A Case Study in Recognition: An Antibody Fv on Ferrous Iron Transport Protein A

The surface covered here is small, strongly charged and broken by a few greasy patches. It belongs to ferrous iron transport protein A (FeoA), a small bacterial protein associated with iron uptake. The binder is an antibody Fv, a heavy and a light variable domain. All structures and outcomes below are computed: a structure prediction model's confidence in the interface stands in for binding, and nothing was tested in the lab.

Target sequence: MDKKSAQNIEKPDTGSKSPESLKPLSDLPRESRAIVRYLRGGRGFSARLASMGVTPGVEVTVLQNFGRGPMIVTVRDTRIALGRGEAHKVLVEAL

Starting design: VH: DVQLQESGPSLVKPSQTLSLTCSVTGDSVSSEDWSWIRKFPGNRLEYMGFVDFGGDTHYNPSLKSRISITRDTSKNQYYLDLNSVTTEDTATYYCANLLTGYWGQGTLVTVSA VL: DIVLTQSPATLSVTPGNSVSLSCRASQSDRIFIHWYQQKSHESPRLLIKYNRILASGIPSRFSGSGSGTDFTLSINSVETEDFGMYFCQQLNNDTYTFGGGTKLEIK

Here is the predicted structure of the unmutated complex.
Amino acid sequence: MDKKSAQNIEKPDTGSKSPESLKPLSDLPRESRAIVRYLRGGRGFSARLASMGVTPGVEVTVLQNFGRGPMIVTVRDTRIALGRGEAHKVLVEAL
Amino acid sequence: DVQLQESGPSLVKPSQTLSLTCSVTGDSVSSEDWSWIRKFPGNRLEYMGFVDFGGDTHYNPSLKSRISITRDTSKNQYYLDLNSVTTEDTATYYCANLLTGYWGQGTLVTVSA
Amino acid sequence: DIVLTQSPATLSVTPGNSVSLSCRASQSDRIFIHWYQQKSHESPRLLIKYNRILASGIPSRFSGSGSGTDFTLSINSVETEDFGMYFCQQLNNDTYTFGGGTKLEIK
């Protein structure tokens, strides 16, 4: 199990922004653009998000975030609804 | 605003099942992950488990043989059942959303003969 | 599983001074830490999420930092309302763990 990465000892900028710039998708306001970096749920959560195209490296745009209820985002021009519990666990790098 | 409130007995006898209810207002129990946490005497916190937005459950491995977390979306409540309690289960029990930081006020449950 | 070790167990401070509280994970540099405050007879209050993000409504004198296995909660210019217990919590693959806590008390 990879509980650690040698990359985390070095500067975080191995061709991308620092891990310290990450935030949960649920924190992003409408019209925000972001890149998915980590999915922090279990195996079933990751598989479900992957089936909807939400995988590391993918750009998402927030269409709706009222702070409660589902978030609506676009991924590759497809609109998807994410439950709040899911959105909390999608760590992104805001653009 | 989201509010959580624990309810249930304050005294449970050893070997019985501890059953608690968390009532959620200001949000839907089906839209978030909802946890149970307990604080032992001596200020130690222990995560017990949660039910996710889809209804699946996740448990602390140390409790998995004794714990059940369920929900009722029509009442906007979720529940803790902890079987076969002993005096070591005496604690303050909280319902909470660990991802957003909303917690109930806590309820002390004493396990005593 | 991941163990979170908090130090010191108790920290005495005069209001107005700044402090740092430590949380060390037993493994994995992909650990994300939340920080909680719990005052006597109150529920825990989320201060910091995902290592460094200030939770809604939390004063800016609180900050989080750290990477790898070492994480820090800093409180600039401690106020009397800040005394109480502080817990770190890790979030990894639907598994949660709490540290043993640090008690912040008046010197």
């Amino acid at each position: 199990m990879d509980k650690k990465s040698a990359q985390n000892i070095e500067k975080p900028d191995t061709g991308s922004k620092s891990p310290e710039s990450l935030k949960p998708l649920s924190d992003l306001p409408r019209e925000s653009r972001a890149i998915v970096r980590y999915l922090r749920g279990g195996r079933g959560f990751s598989a479900r998000l992957a089936s909807m195209g939400v995988t590391p490296g993918v750009e998402v745009t927030v269409l709706q975030n009222f702070g409660r209820g589902p978030m609506i985002v676009t991924v590759r021009d497809t609109r998807i609804a994410l439950g709040r519990g899911e959105a909390h666990k999608v760590l992104v790098e805001a653009l | 605003d989201v509010q959580l409130q624990e309810s249930g007995p304050s005294l449970v006898k050893p070997s019985q099942t501890l059953s608690l209810t968390c009532s959620v207002t200001g949000d839907s129990v089906s839209s978030e992950d909802w946890s149970w946490i307990r604080k032992f005497p001596g200020n130690r916190l222990e995560y017990m488990g949660f039910v996710d937005f889809g209804g699946d459950t996740h448990y602390n491995p140390s409790l998995k043989s004794r714990i059940s977390i369920t929900r009722d979306t029509s009442k906007n409540q979720y529940y803790l059942d902890l079987n076969s309690v002993t005096t070591e289960d005496t604690a303050t029990y909280y319902c909470a959303n660990l991802l957003t930081g909303y917690w109930g006020q806590g309820t002390l449950v004493t396990v005593s003969a | 599983d991941i163990v979170l070790t908090q130090s010191p167990a108790t920290l005495s401070v005069t209001p107005g001074n700044s402090v740092s509280l430590s949380c060390r994970a037993s493994q994995s540099d992909r650990i994300f830490i939340h920080w909680y405050q719990q005052k006597s007879h109150e529920s825990p209050r989320l201060l910091i999420k995902y290592n460094r993000i200030l939770a809604s409504g939390i004063p800016s004198r609180f900050s989080g930092s750290g990477s790898g296995t070492d994480f820090t909660l800093s409180i600039n210019s401690v106020e009397t309302e800040d005394f109480g217990m502080y817990f770190c919590q890790q979030l990894n693959n639907d598994t949660y763990t709490f540290g043993g806590g640090t008690k912040l008390e008046i010197k």

Binder residues carry the prefix H: or L: and are numbered sequentially along each chain; residues without a prefix belong to the target. The covered surface offers basic side chains (K23, R40, R84, K89), acidic ones (E20, D27, E86), the histidine H88, and a less polar area around L22, P24, Y38 and L91. Glycines at 41, 42, 69, 83 and 85 leave backbone exposed. In the starting model, the heavy chain sits mainly over R84 to K89, while the light chain covers the rest and also reaches K89.

1. The first candidate carries four substitutions: H:E32R and H:D33L in CDR-H1, L:D29F in CDR-L1 and L:Y50V in CDR-L2. Together they are predicted to be severely harmful, and the starting design remains the best design so far. Before the change, H:E32 lies against R84 and hydrogen-bonds to H88, H:D33 forms a salt bridge with K89, and L:Y50 covers P24 and L91 while its side chain bonds to the backbone of H88. L:D29 has no steady contact. The model finds no trustworthy placement for the variant, so its new contacts cannot be read. Losing two acids beside basic residues may contribute, but the four effects cannot be separated.

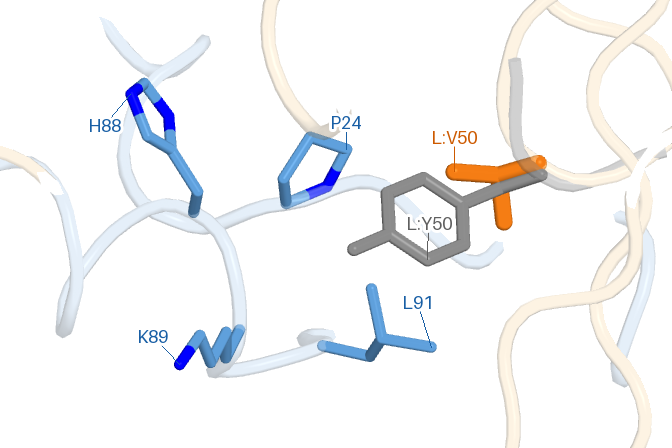
Close-up of L:Y50V, with the variant laid onto the earlier design's pose: old side chain gray, new one orange, and target residues P24, H88, K89 and L91 blue. These views use one predicted model apiece and draw its polar contacts as dashes; only those that persist from model to model count as bonds in the text.

2. The next candidate has one substitution, H:D33T in CDR-H1. The modelled interface deteriorates badly, and the change is not kept. In the best design so far, H:D33 pairs its negative charge with the positive charge of K89. Threonine is polar but uncharged, so it cannot form that salt bridge, which probably accounts for much of the loss. The variant has no dependable pose from which to read replacement contacts.

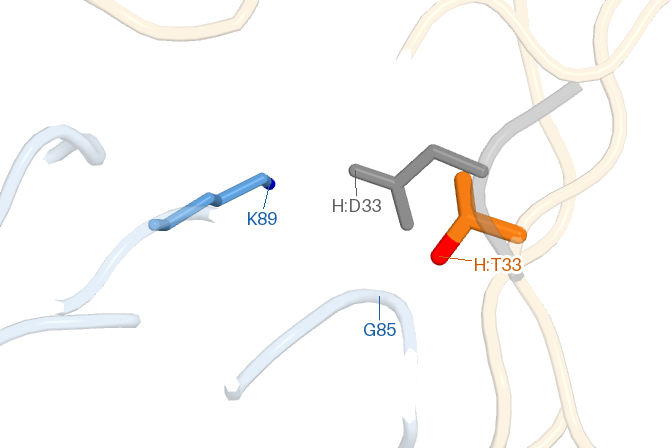
Close-up of H:D33T, with target residues G85 and K89.

3. Here the substitution is L:K49A, at a framework position next to CDR-L2. It is predicted to diminish binding greatly, so lysine stays. Although it lies outside the CDR loops, L:K49 forms a salt bridge with D27. Alanine is short and neutral and offers nothing to pair with that acid, a likely reason for the result. Once again the prediction does not settle on a credible complex.

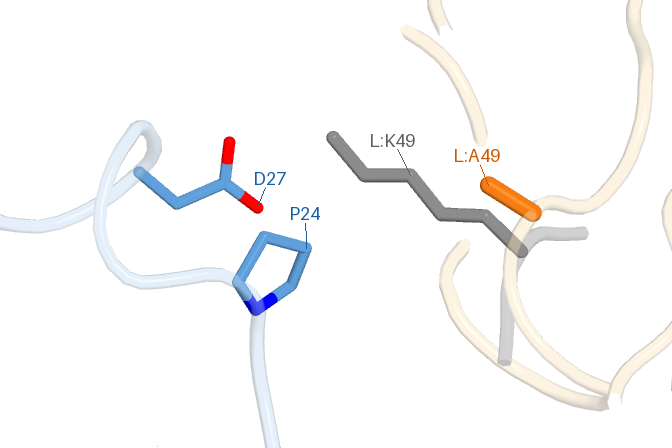
Close-up of L:K49A, with target residues P24 and D27.

4. This candidate combines H:L99T in CDR-H3, L:I53E in CDR-L2, and L:L91W and L:D94A in CDR-L3. The set is predicted to be very harmful, and the best design so far is unchanged. Beforehand, H:L99 rests on H88 and K89, L:I53 covers K23, and the backbone of L:L91 hydrogen-bonds to R40. L:D94 touches G41, bonds through its side chain to the backbone of G42 and forms a salt bridge with K89. Alanine cannot supply that charge, which may matter, but no single substitution can be blamed, and the variant's own contacts remain unknown.

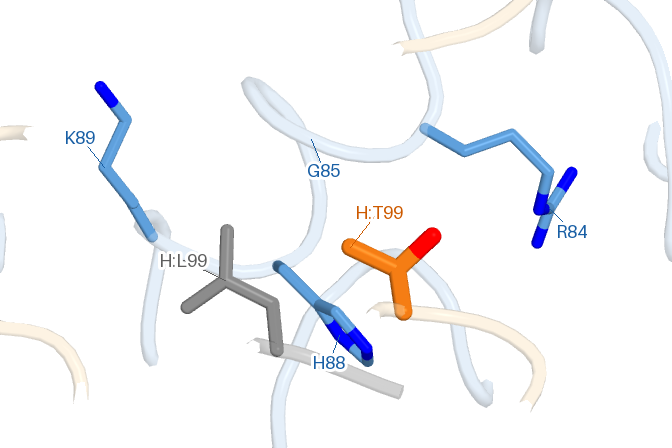
Close-up of H:L99T, with target residues R84, G85, H88 and K89.

5. L:R30D, in CDR-L1, replaces a basic side chain with an acidic one. It is predicted to be helpful, and the new version becomes the best design so far. The listed contact does not change: before and after, the backbone of residue L:30 hydrogen-bonds to R40. What differs is the charge carried nearby. An aspartate should sit more comfortably than an arginine near the positive R40, although the model shows no salt bridge between them.

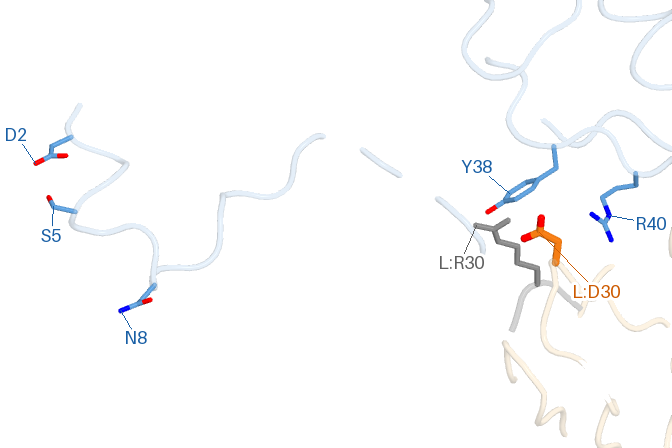
Close-up of L:R30D, with target residues D2, S5, N8, Y38 and R40.

6. With L:D30 in place, the next substitution is L:I53M in CDR-L2. The modelled interface deteriorates, and isoleucine is retained. L:I53 rests on K23; methionine keeps that contact and also reaches P24. Both side chains are hydrophobic and the new one touches more of the target, so the contacts do not explain the loss.

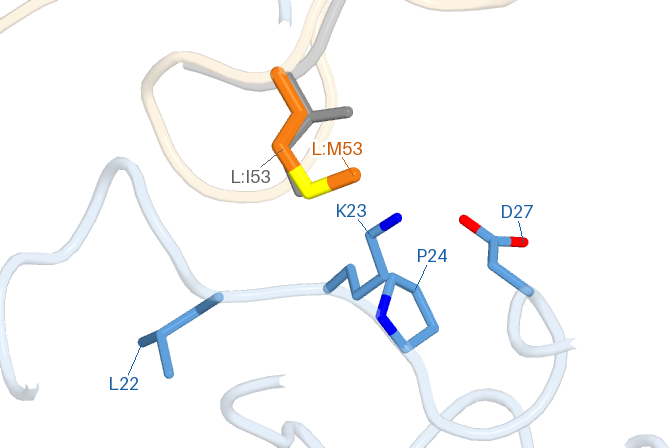
Close-up of L:I53M, with the old binder laid onto the new pose and target residues L22, K23, P24 and D27.

7. L:N92L, in CDR-L3, exchanges a polar side chain for a greasy one. It is predicted to be harmless, leaving binding about where it was, and it is not carried forward. In the current model L:N92 makes only a slight contact with R40, and leucine makes no steady contact at all. The backbone bond from neighbouring L:L91 to R40 also disappears. Since the outcome hardly moves, neither contact appears decisive in this setting.

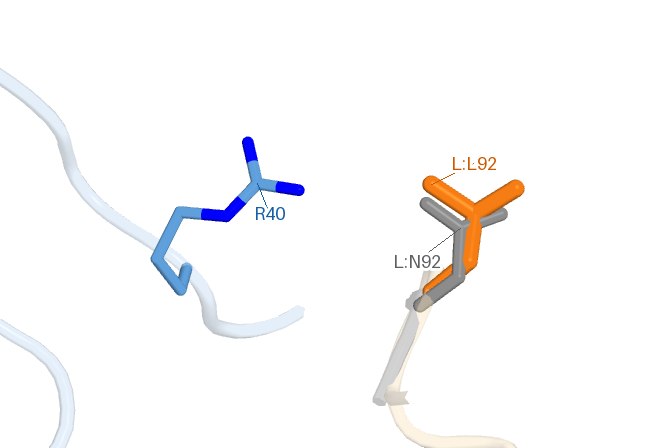
Close-up of L:N92L, with target residue R40.

8. L:I53Y brings a large aromatic side chain to the CDR-L2 position seen earlier with methionine. It is predicted to diminish binding strongly, and isoleucine stays. The tyrosine is far from idle: it covers L22 and K23, and its side chain hydrogen-bonds to the backbone of S21. Elsewhere, the backbone bond from L:L91 to R40 is lost, but that same loss was harmless with L:N92L. A poor fit for the bulkier ring is possible, though the contacts do not demonstrate it.

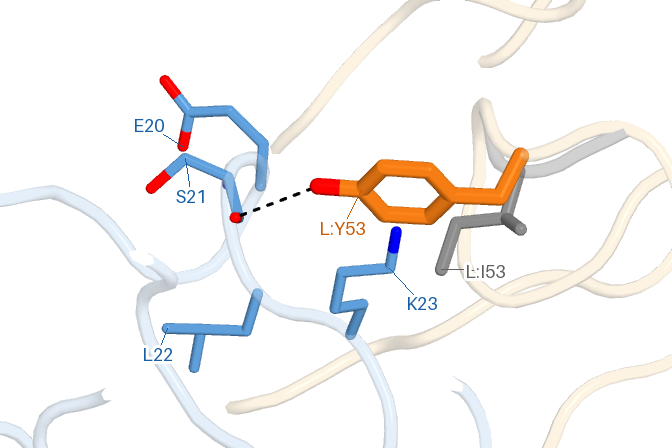
Close-up of L:I53Y, with the old binder laid onto the new pose and target residues E20, S21, L22 and K23.

9. L:F32L, in CDR-L1, trades an aromatic ring for a smaller aliphatic side chain. The modelled interface deteriorates, and phenylalanine is kept. L:F32 spans L22, Y38, R40 and the target's own L91, whereas leucine holds only R40. The binder's L:L91 also loses its backbone bond to R40. The smaller side chain probably leaves part of this less polar patch uncovered.

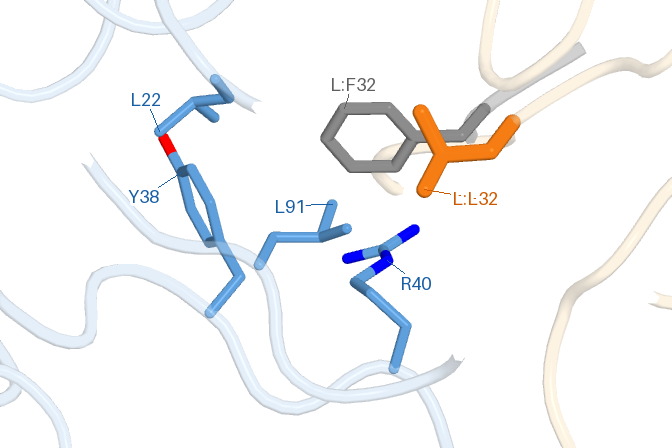
Close-up of L:F32L, with target residues L22, Y38, R40 and L91.

10. L:N93S is a small polar-for-polar exchange in CDR-L3. It is predicted to be harmful, and asparagine remains. The local contacts are faint either way: L:N93 grazes G42, and serine grazes G41 and G42. The clearer difference lies nearby, where L:F32 no longer touches L22. That may play a part, but the contacts offer only a thin explanation.

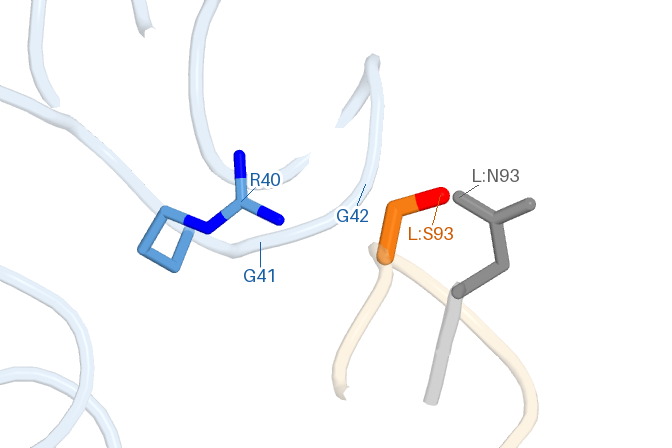
Close-up of L:N93S, with target residues R40, G41 and G42.

11. H:L99F, in CDR-H3, replaces an aliphatic side chain with a larger aromatic one. It is predicted to boost binding and becomes the best design so far. Leucine and phenylalanine both rest on H88 and K89, so the direct contacts are the same. Around them, L:N93 gains a backbone-to-backbone hydrogen bond with R40, while H:T100 leaves H88 and L:L91 loses its backbone bond to R40. With gains and losses mixed, the source of the improvement is unclear.

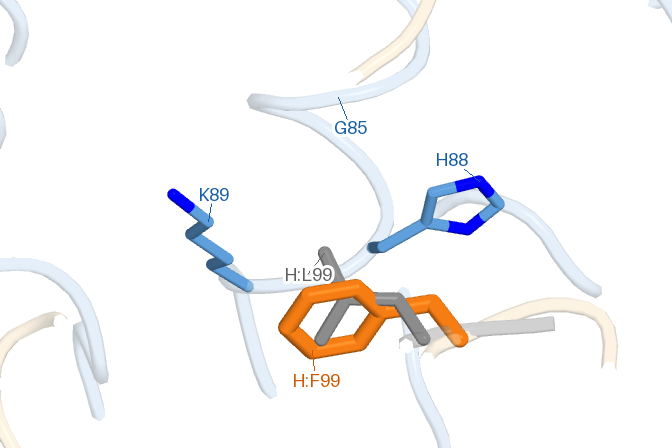
Close-up of H:L99F, with target residues G85, H88 and K89.

12. Now built on H:F99, the candidate carries L:N93Y in CDR-L3. Predicted binding is essentially level with before, so the substitution counts as harmless but is not adopted. The backbone bond to R40 survives, and the tyrosine side chain adds contact with R40 and G41. Meanwhile, L:D94 gives up its contact with G41. The added and lost contacts may roughly cancel.

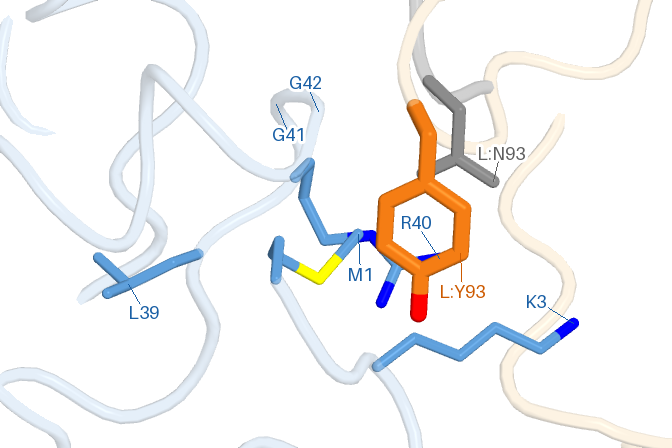
Close-up of L:N93Y, with target residues M1, K3, L39, R40, G41 and G42.

13. H:E32Y returns to CDR-H1, replacing an acid with a neutral aromatic residue. It is predicted to be severely harmful, and glutamate stays. Tyrosine still lies against R84 and H88, but the hydrogen bond to H88 is gone, as is the negative charge beside R84, a probable cause of the decline. Other contacts shift too: H:S31 loses its backbone bond with R84, L:N93 its backbone bond with R40, and L:D94 its contact with G41, while H:F53 gains contact with F45.

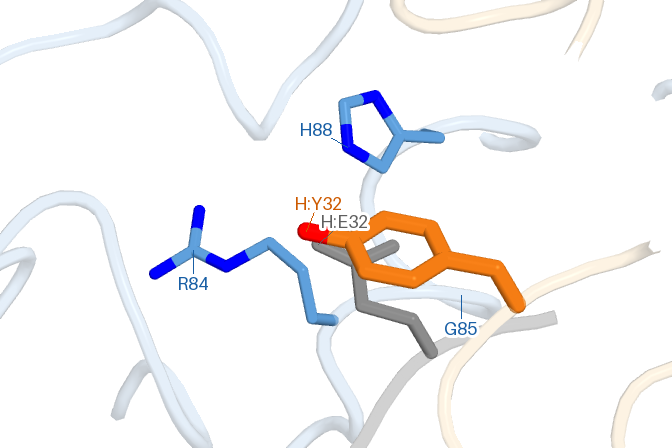
Close-up of H:E32Y, with target residues R84, G85 and H88.

14. Four substitutions arrive together: H:S31D in CDR-H1, H:F53I in CDR-H2, H:F99L in CDR-H3 and L:N51I in CDR-L2. The modelled interface improves, and the set becomes the best design so far. H:D31 keeps the backbone-to-backbone bonds with R84 and G85, and its new negative charge may suit the basic R84. H:I53 still covers E86 but leaves G83. H:L99, the starting residue restored, rests on H88 and K89 as phenylalanine did, and L:51 has no steady contact before or after. H:T100 regains H88 and the backbone of L:L91 regains R40, while L:N93 loses its bond to R40 and L:D94 its salt bridge with K89. The gain belongs to the group; it does not show that leucine alone beats phenylalanine at H:99.

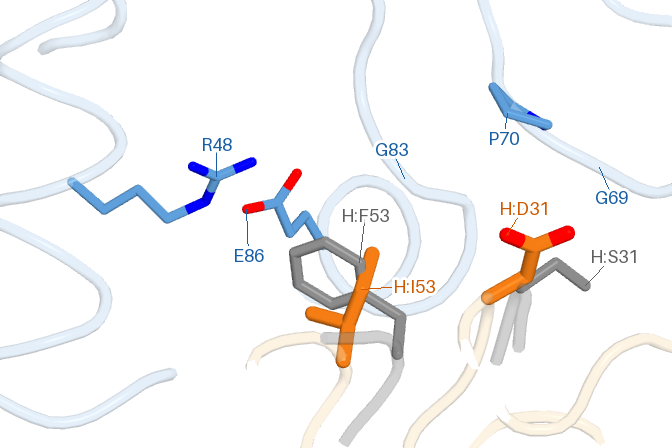
Close-up of H:S31D and H:F53I, with target residues R48, G69, P70, G83 and E86.

15. This candidate combines H:D31N and H:E32D in CDR-H1, H:T100S in CDR-H3 and L:R52E in CDR-L2. It is predicted to diminish binding greatly, and none of the four is kept. H:N31 touches P70 and keeps its backbone bond with R84 but not with G85. H:D32 still lies against R84, yet its side chain now bonds to the backbone of G85 instead of to H88. H:S100 swaps surface contact with H88 for a hydrogen bond. L:R52 rests on E20, whereas glutamate only grazes it, perhaps because like charges repel. How much each change costs cannot be told.

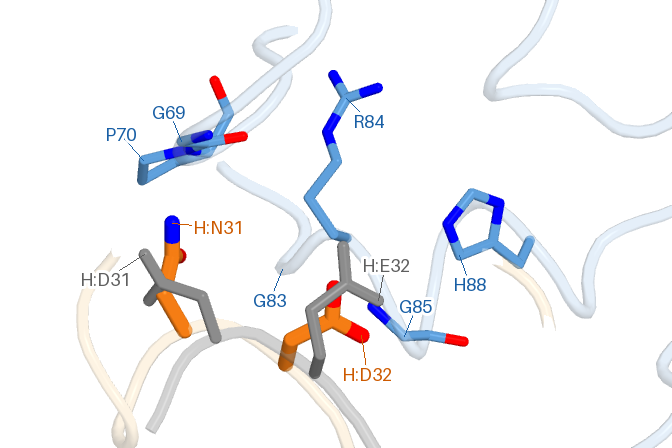
Close-up of H:D31N and H:E32D, with target residues G69, P70, G83, R84, G85 and H88.

The best design overall is therefore the one from candidate 14. It differs from the start by L:R30D, H:S31D, H:F53I and L:N51I, and it is predicted to bind far better than the starting design, with a confidently modelled interface.

Final design: VH: DVQLQESGPSLVKPSQTLSLTCSVTGDSVSDEDWSWIRKFPGNRLEYMGFVDIGGDTHYNPSLKSRISITRDTSKNQYYLDLNSVTTEDTATYYCANLLTGYWGQGTLVTVSA VL: DIVLTQSPATLSVTPGNSVSLSCRASQSDDIFIHWYQQKSHESPRLLIKYIRILASGIPSRFSGSGSGTDFTLSINSVETEDFGMYFCQQLNNDTYTFGGGTKLEIK

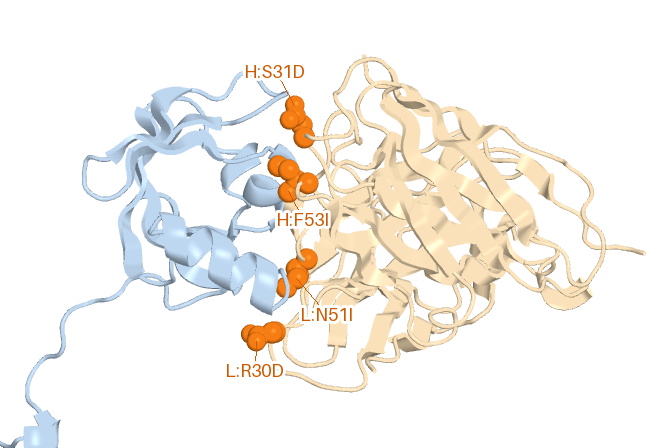
The whole final complex, target pale blue and binder pale orange, with the side chains that differ from the start shown as orange spheres.

What this target wants from a binder, so far as the predictions can say, is charge placed opposite charge, with compact hydrophobic cover between. The firmest lessons come from single substitutions. The predictions favor an acid at H:33 to meet K89, a glutamate at H:32 beside R84 and H88, and a lysine at L:49 to meet D27; removing any of these charges alone is predicted to be very costly. They also favor an aspartate over an arginine at L:30, near R40.

For the less polar patch, an aromatic ring at L:32 is favored over leucine. At L:53, isoleucine outperforms methionine and tyrosine, even though both make more contacts, so extra contact is no guarantee of a better interface. H:99 appears to want a sizeable hydrophobic side chain: phenylalanine improves on leucine in one setting, and leucine serves well in the final one. Threonine there was tried only within a failing group.

Other positions call for more caution. Aspartate at H:31 arrives with a successful group, and asparagine there belongs to a failing one, which hints at a preference for negative charge without proving it. Tyrosine at L:50 and arginine at L:52 make sensible contacts, but their replacements were never tested alone. L:92 tolerates leucine, while L:93 accepts tyrosine better than serine, though in different backgrounds. The L:D94 salt bridge with K89 is absent from the best design, so it does not seem indispensable. Above all, the predictions advise against neutralizing the acids that face R84 and K89 or the lysine that faces D27.